# Side-chain substitutions in a minibinder against a bacterial nuclear transport factor 2 family protein

The site on this bacterial nuclear transport factor 2 family protein posed a mixed chemical problem. Its helices and loops placed acidic and basic side chains beside nonpolar patches, and a binder had to cover the nonpolar surface while compensating polar groups for any water it displaced. All structures and outcomes described here were computed, and none was tested experimentally.

Target sequence: MTDKLQTQLERWHKFVATKDFDILDELLADDVKFHSPFVWKPKEGKATAVGYLSAATTVFVDFAYQREFIAEHDWALEFTARVGELTVKGIDLIRFNDAGEIEDFEVMVRPANALQALGAEMRRRLAERGVL

Starting design, a helical minibinder of 93 residues: NGAEEALRRFAKRNAGRLVRLIIKDPDSAVLLRFLRLLTIKQFRAGVRAHAEKVGQTESEVRQALHDAISKASVFSDKARQAYLDRLDEVARQ

Co-folded model of the target and the binder:
């Protein structure tokens, strides 16, 4: 693993541990594509990616990465978490551009009932805050 | 908390982009969340930034936002009115 990759991985882990979205803003390309686990069509742009990721961090409990597969431009990071009492397993697929910024971010989640619970809880919290 | 403060800073830095994206996709819950994080002053700054970028007046951008918010299906009536009230307040700046 190059020093550059190690530094990027450390910054990603720091973001995950601290939820410091300034770090995420620095890591994301302006034109990043974000693939939500809820809909087929990817969303464009950093604001949407930060929006989805920040919403998910308010819902997940005990988030932890498990197996991490790190290549030069592509990461596959398996995670576990809970939504309420339901155990969630997912994977973050992250692709970097040549400038070392995240250009593509995809989340896959299982099982189906945990994914449904995640979506419902995200929507409920947005409604409570008057967003919807 | 520190996460929420970072999100408010993010929304402030990206206010013009948020205005543009909401006009194009007013049903995006996550973008609407950011719009709620802006102060009225920051919201107006976003309207101005977008207007300058696309060569429109602030009034034209506010009208585009009003039309998008009015027609979007994602809102409860209460939430929709709250966004429209904020937009009206921006106009009074």
């Amino acid at each position: 693993m190059t020093d550059k990759l190690q530094t990027q991985l450390e910054r990603w882990h720091k973001f995950v541990a601290t939820k410091d979205f300034d770090i995420l803003d620095e890591l994301l390309a302006d034109d990043v594509k974000f693939h939500s686990p809820f809909v087929w069509k990817p969303k464009e742009g950093k604001a949407t990616a930060v929006g989805y990721l920040s919403a998910a961090t308010t819902v997940f409990v005990d988030f932890a990465y498990q197996r991490e597969f790190i290549a030069e431009h592509d990461w596959a990071l398996e995670f576990t978490a809970r939504v309420g009492e339901l155990t969630v397993k997912g994977i973050d697929l992250i692709r970097f551009n040549d400038a070392g910024e995240i250009e593509d971010f995809e989340v896959m989640v299982r099982p189906a009932n945990a994914l449904q619970a995640l979506g419902a809880e995200m929507r409920r919290r947005l409604a409570e805050r008057g967003v919807l | 908390n520190g996460a929420e403060e970072a999100l408010r800073r993010f929304a402030k830095r990206n206010a013009g982009r948020l205005v543009r994206l909401i006009i194009k996709d007013p049903d995006s819950a996550v973008l609407l969340r950011f719009l709620r994080l802006l102060t009225i002053k920051q919201f107006r700054a976003g309207v101005r930034a977008h207007a300058e970028k696309v060569g429109q007046t602030e009034s034209e951008v506010r009208q585009a936002l009003h039309d998008a918010i009015s027609k979007a299906s994602v809102f409860s009536d209460k939430a929709r009115q709250a966004y429209l009230d904020r937009l009206d307040e921006v106009a009074r700046q």

Each trial made substitutions in the best design so far and was compared with it. Substitutions were carried forward only where stated.

## Trial 1: histidine in place of Arg36

Histidine replaced Arg36 in binder helix 2, where the arginine had hydrogen-bonded to the backbone of target Gly130. Predicted affinity was essentially unchanged. The histidine bonded to the backbone of target Arg129 and packed against Val131, apparently exchanging one modest interaction for others of similar value.

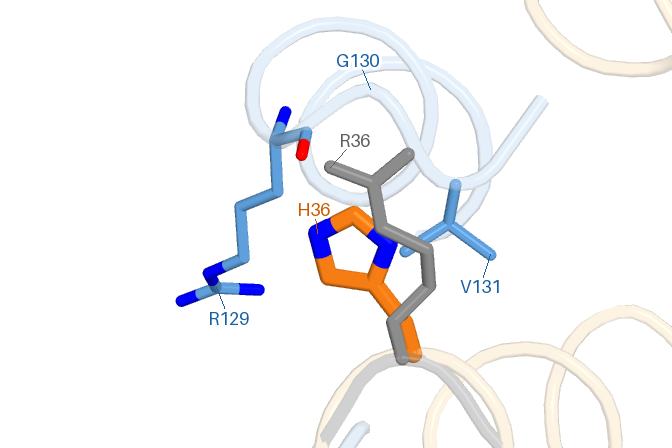
Histidine in place of Arg36 beside target Arg129, Gly130 and Val131, with the old side chain gray, the new one orange and target residues blue. Throughout, dashed lines are the polar contacts of just the one model drawn; the text goes by what most predictions agree on, which may be fewer bonds.

## Trial 2: tyrosine in place of Leu31

Binder Leu31, which lay against target Ala47 from helix 2, became tyrosine. The variant was predicted to bind far worse. It could not be placed reliably on the target, possibly because the space beside Ala47 did not accommodate a long, rigid ring.

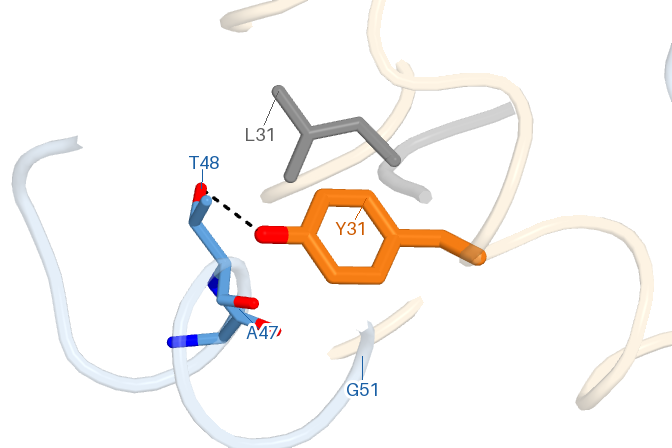
Tyrosine in place of Leu31, with target Ala47, Thr48 and Gly51.

## Trial 3: tyrosine in place of Phe10

In binder helix 1, Phe10 contacted target Asp25, Lys46, Ala47 and Val50. With tyrosine in its place, predicted affinity was lower, and the new contacts were uncertain. Tyrosine adds only a hydroxyl, so crowding or the cost of burying that polar group was a plausible cause.

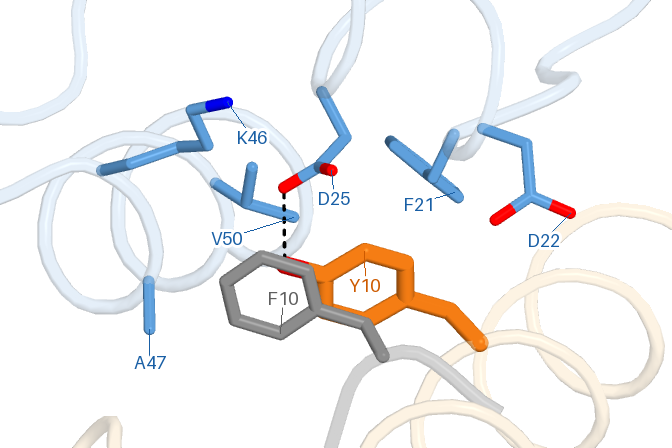
Tyrosine in place of Phe10, with target Asp25, Lys46, Ala47 and Val50.

## Trial 4: histidine in place of Arg9

Arg9 of binder helix 1, the salt-bridge partner of target Asp22, was changed to histidine. Predicted affinity was far lower, and no dependable bound arrangement emerged. Being shorter and mostly uncharged at neutral pH, histidine probably could not maintain the ion pair.

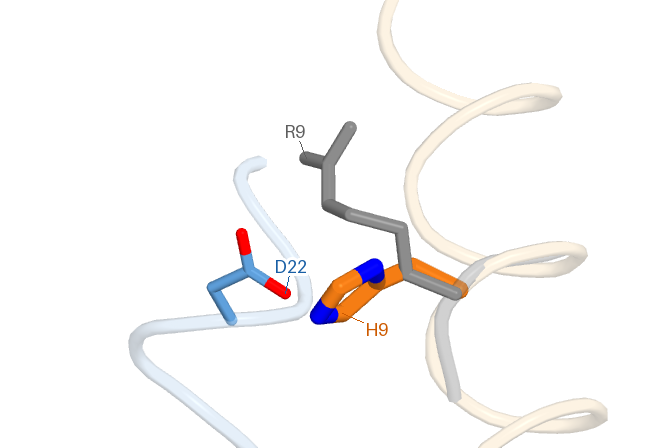
Histidine in place of Arg9 near target Asp22, with the variant overlaid on the earlier design's pose.

## Trial 5: threonine in place of Arg9 and tyrosine in place of Arg33

This trial put threonine in place of binder Arg9, which paired with target Asp22, and tyrosine in place of binder Arg33. From helix 2, Arg33 had hydrogen-bonded to target Ser54 and rested against Leu126 and Val131. The combination was predicted to bind far worse, with its position on the target unresolved. Removing the charge at position 9 may have sufficed, so the effect of Tyr33 remained unknown.

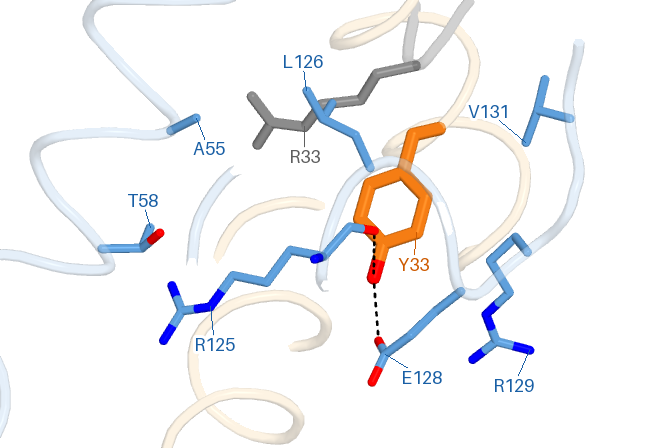
Tyrosine in place of Arg33, with target Ala55, Leu126, Arg129 and Val131.

## Trial 6: leucine in place of Phe34

Leucine was substituted for Phe34 of binder helix 2, whose ring covered target Val50 and Gly51. The result was a much lower predicted affinity and no trustworthy model of the interface. Glycine leaves a shallow hollow on a helix, which a flat ring probably filled better than a smaller, branched side chain.

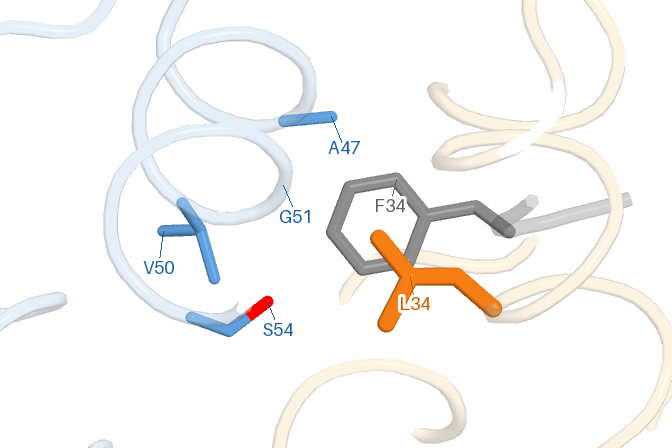
Leucine in place of Phe34, with target Ala47, Val50, Gly51 and Ser54.

## Trial 7: aspartate in place of Arg9

Aspartate in place of binder Arg9 reversed the charge that had paired with target Asp22. This variant was predicted to bind much worse, and its contacts could not be assigned. Repulsion between carboxylates may have contributed, although loss of the salt bridge was the simplest explanation common to histidine, threonine and aspartate.

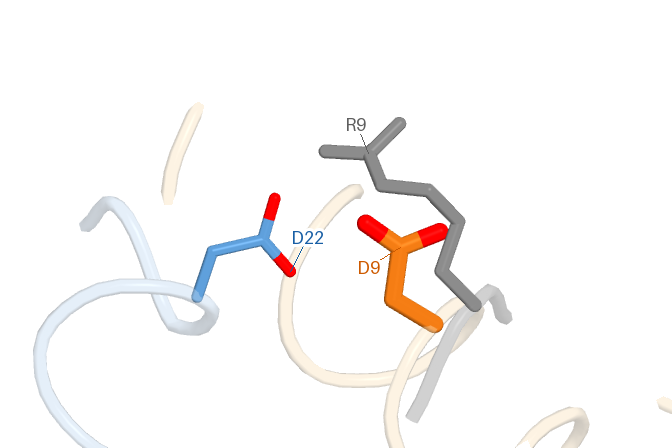
Aspartate in place of Arg9 near target Asp22, with the variant superimposed on the earlier design's pose.

## Trial 8: tryptophan in place of Phe10 and valine in place of Leu21

Both substitutions fell in binder helix 1. Tryptophan replaced Phe10, which sat among target Asp25, Lys46, Ala47 and Val50, and valine replaced Leu21, which only grazed target Ala47. Predicted affinity was lower, and the bound geometry was doubtful. As with tyrosine, the larger ring may have fitted poorly, but a contribution from valine could not be excluded.

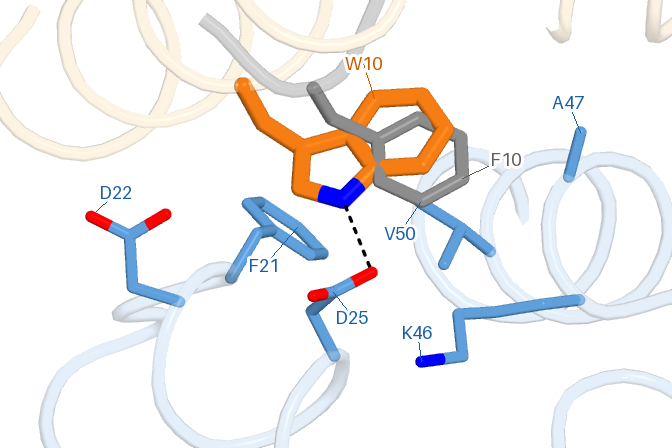
Tryptophan in place of Phe10, with target Asp25, Lys46, Ala47 and Val50.

## Trial 9: serine in place of Ala6

Ala6 of binder helix 1, which touched target Phe21, became serine. The variant was predicted to bind far better and became the best design so far. Ser6 packed against target Asp20 and Phe21 and hydrogen-bonded to the Phe21 backbone. Its hydroxyl probably satisfied a backbone group while adding little bulk, outweighing the loss of a hydrogen bond from binder Tyr83 to the backbone of target Val131.

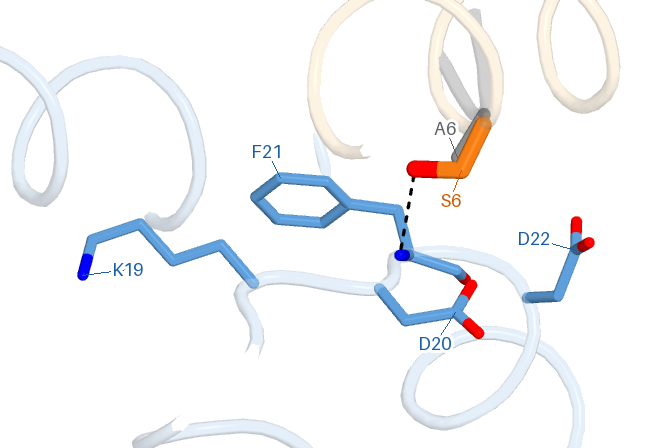
Serine in place of Ala6, with target Lys19, Asp20, Phe21 and Asp22.

## Trial 10: tyrosine in place of Ser6 and lysine in place of Phe10

Tyrosine replaced binder Ser6 beside target Asp20 and Phe21, while lysine replaced binder Phe10 against target Asp25, Lys46, Ala47 and Val50. Predicted affinity was far lower, and the complex was poorly defined. Removal of the serine's hydrogen bond, introduction of charge where a ring had packed, or both could have been responsible.

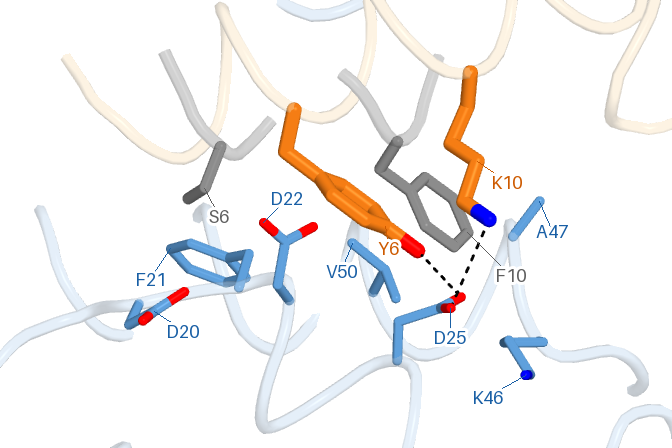
Tyrosine in place of Ser6 and lysine in place of Phe10, with target Asp20, Phe21, Asp25, Lys46 and Val50.

## Trial 11: glutamine in place of Ser6 and tyrosine in place of Val74

Binder Ser6, bonded to the backbone of target Phe21, became glutamine, and binder Val74, a loop residue touching target Leu132, became tyrosine. The resulting design was predicted to bind far worse and had no reliable placement. Glutamine may have been too long to reproduce the serine's bond, though crowding by tyrosine was also possible.

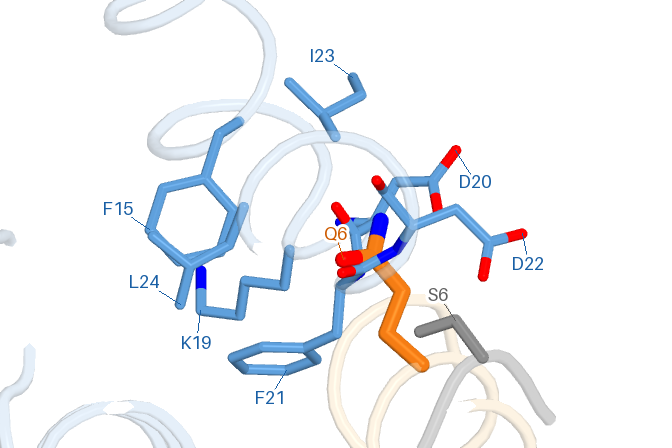
Glutamine in place of Ser6 near target Asp20, Phe21 and Asp22, with the variant overlaid on the earlier design's pose.

## Trial 12: glutamine in place of Arg17

Glutamine took the place of Arg17 in binder helix 1, which had made only marginal contact with target Asp30. Predicted affinity was higher, and the substitution was carried forward with Ser6.

Gln17 hydrogen-bonded to the backbones of target Asp30, Lys46 and Ala47 and lay against Gly45. An amide both donates and accepts hydrogen bonds, which probably suited this exposed backbone better than arginine, solely a donor. Elsewhere, binder Asn14 gained a hydrogen bond to target Asp25, binder Lys24 formed a salt bridge with target Glu44, and binder Tyr83 recovered its bond to target Val131.

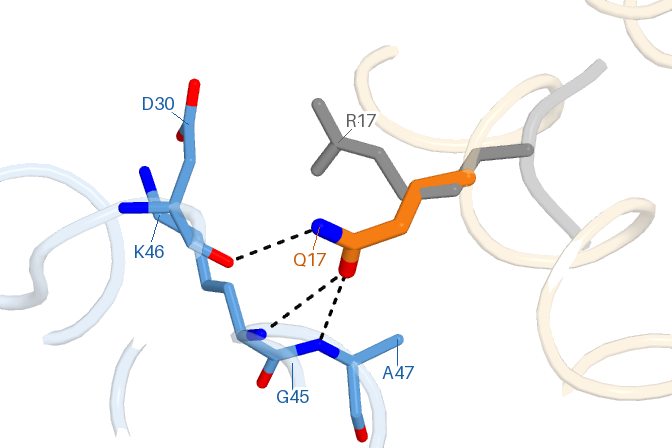
Glutamine in place of Arg17, with target Asp30, Gly45, Lys46 and Ala47.

## Trial 13: asparagine in place of Ser28 and tyrosine in place of Leu32

Asparagine replaced Ser28, a binder loop residue without persistent target contact, and tyrosine replaced Leu32 of helix 2, which brushed target Val131. The variant was predicted to bind better, and both substitutions were kept.

Asn28 packed against target Lys43 and hydrogen-bonded to Thr48, whereas Tyr32 only skimmed target Val131 and Leu132. Binder Leu21, Lys24 and Phe34 gained packing with target Gly45, Glu44 and Ala47, respectively, while binder Arg33 lost its contact with target Leu126. The asparagine's longer reach offered a plausible explanation, but neither substitution was tested alone.

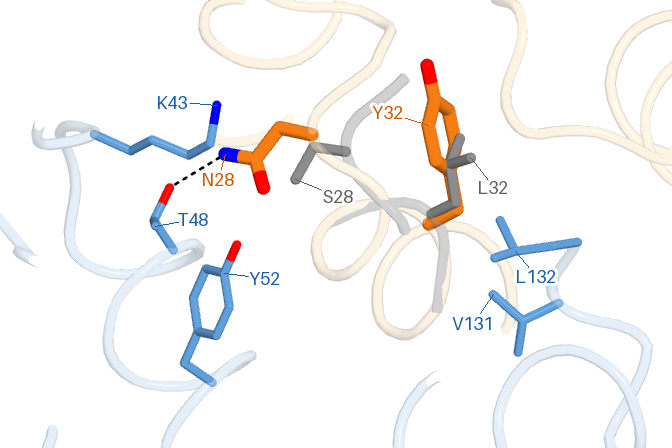
Asparagine in place of Ser28 and tyrosine in place of Leu32, with target Lys43, Thr48, Val131 and Leu132.

## Trial 14: leucine in place of Asp25

The binder's own Asp25, a loop residue salt-bridged to target Lys43, was changed to leucine. Predicted affinity was much lower. Leucine found no lasting partner, and packing was lost between binder Leu21 and target Gly45 and between binder Asn28 and target Lys43. Binder Arg33 no longer lay near the like-charged target Arg129, but any relief was evidently insufficient. The salt bridge had probably helped hold the neighboring binder residues against the target.

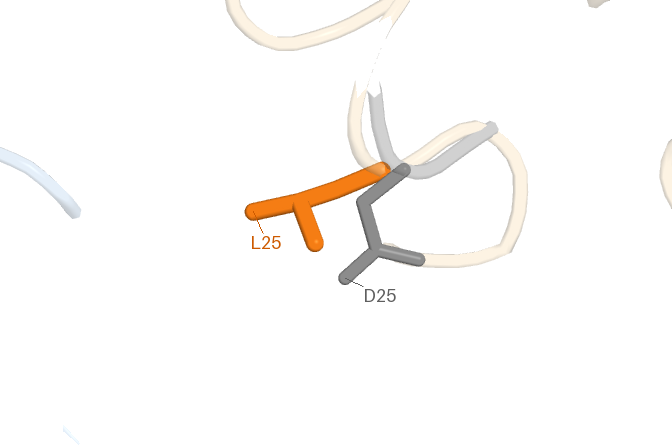
Leucine in place of binder Asp25, with the old binder overlaid on the new pose.

## Trial 15: phenylalanine in place of Ala29 and tyrosine in place of Ala79

Binder Ala29 in helix 2 and Ala79 in helix 5, both touching target Leu132, became phenylalanine and tyrosine, respectively. The variant was predicted to bind about as well as the best design so far. Both rings retained the Leu132 contact, with Phe29 also reaching target Tyr52, Arg123 and Leu126, and Tyr79 reaching target Gly130. Binder Arg33 regained contact with target Leu126 but lost its hydrogen bond to Ser54, and binder Leu21 left target Gly45. These losses may have offset the added packing.

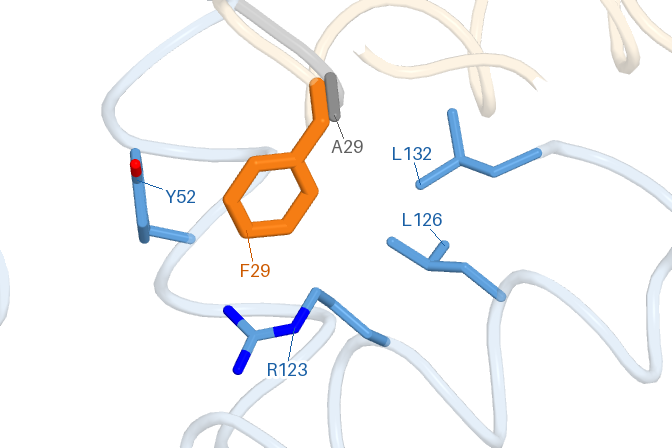
Phenylalanine in place of Ala29, with target Tyr52, Arg123, Leu126 and Leu132.

## Trial 16: alanine in place of Arg36

Alanine replaced binder Arg36, which by then hydrogen-bonded to the backbones of target Arg129 and Gly130 and packed against Gly130 and Val131. Predicted affinity stayed about the same. Alanine made no consistent target contact, while binder Tyr32 settled against target Leu132. Together with the histidine result, this suggested that the arginine's contacts had little net value.

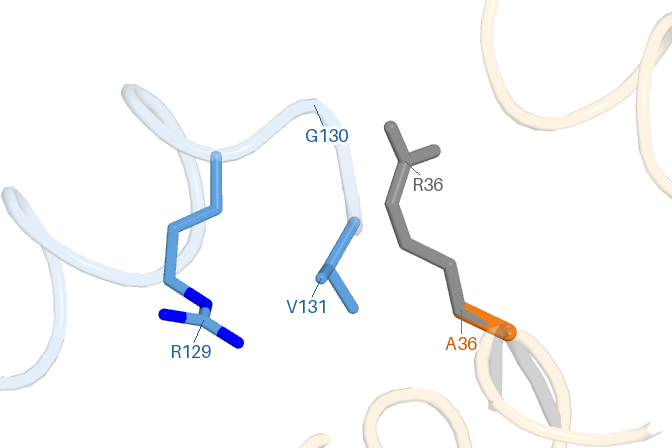
Alanine in place of Arg36, with target Arg129, Gly130 and Val131.

## The resulting design and the target's preferences

The best design overall came from trial 13 and carried serine in place of Ala6, glutamine in place of Arg17, asparagine in place of Ser28 and tyrosine in place of Leu32. Its predicted affinity was far higher than that of the start, and its interface was modelled with confidence.

Final sequence: NGAEESLRRFAKRNAGQLVRLIIKDPDNAVLYRFLRLLTIKQFRAGVRAHAEKVGQTESEVRQALHDAISKASVFSDKARQAYLDRLDEVARQ

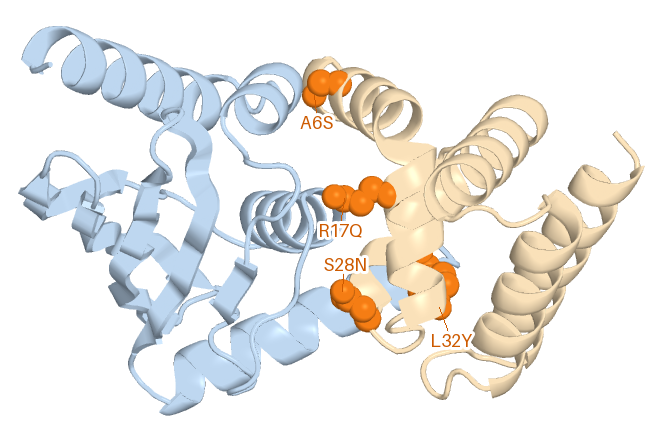
The whole final complex, with the target pale blue, the binder pale orange and side chains differing from the start shown as orange spheres.

The predictions favored neutral polar side chains where the binder met target backbone: a small serine at position 6 and glutamine at 17. Asn28 and Tyr32 were favored as a pair. Complementary charges were preferred at binder Arg9, opposite target Asp22, and binder Asp25, opposite target Lys43. Over target Ala47, Val50 and Gly51, the interface appeared to rest on closely fitted nonpolar binder residues, with phenylalanine at 10 and 34 and leucine at 31.

The predictions argued against removing either of those charges, placing tyrosine at binder position 10 or 31, or shrinking Phe34 to leucine. Larger residues at position 6 were also disfavored, though only tested alongside other substitutions. Binder position 36 was tolerant, and adding rings at 29 and 79 together brought no net benefit, suggesting that matched shape, charge and hydrogen bonding mattered more to predicted affinity than added bulk.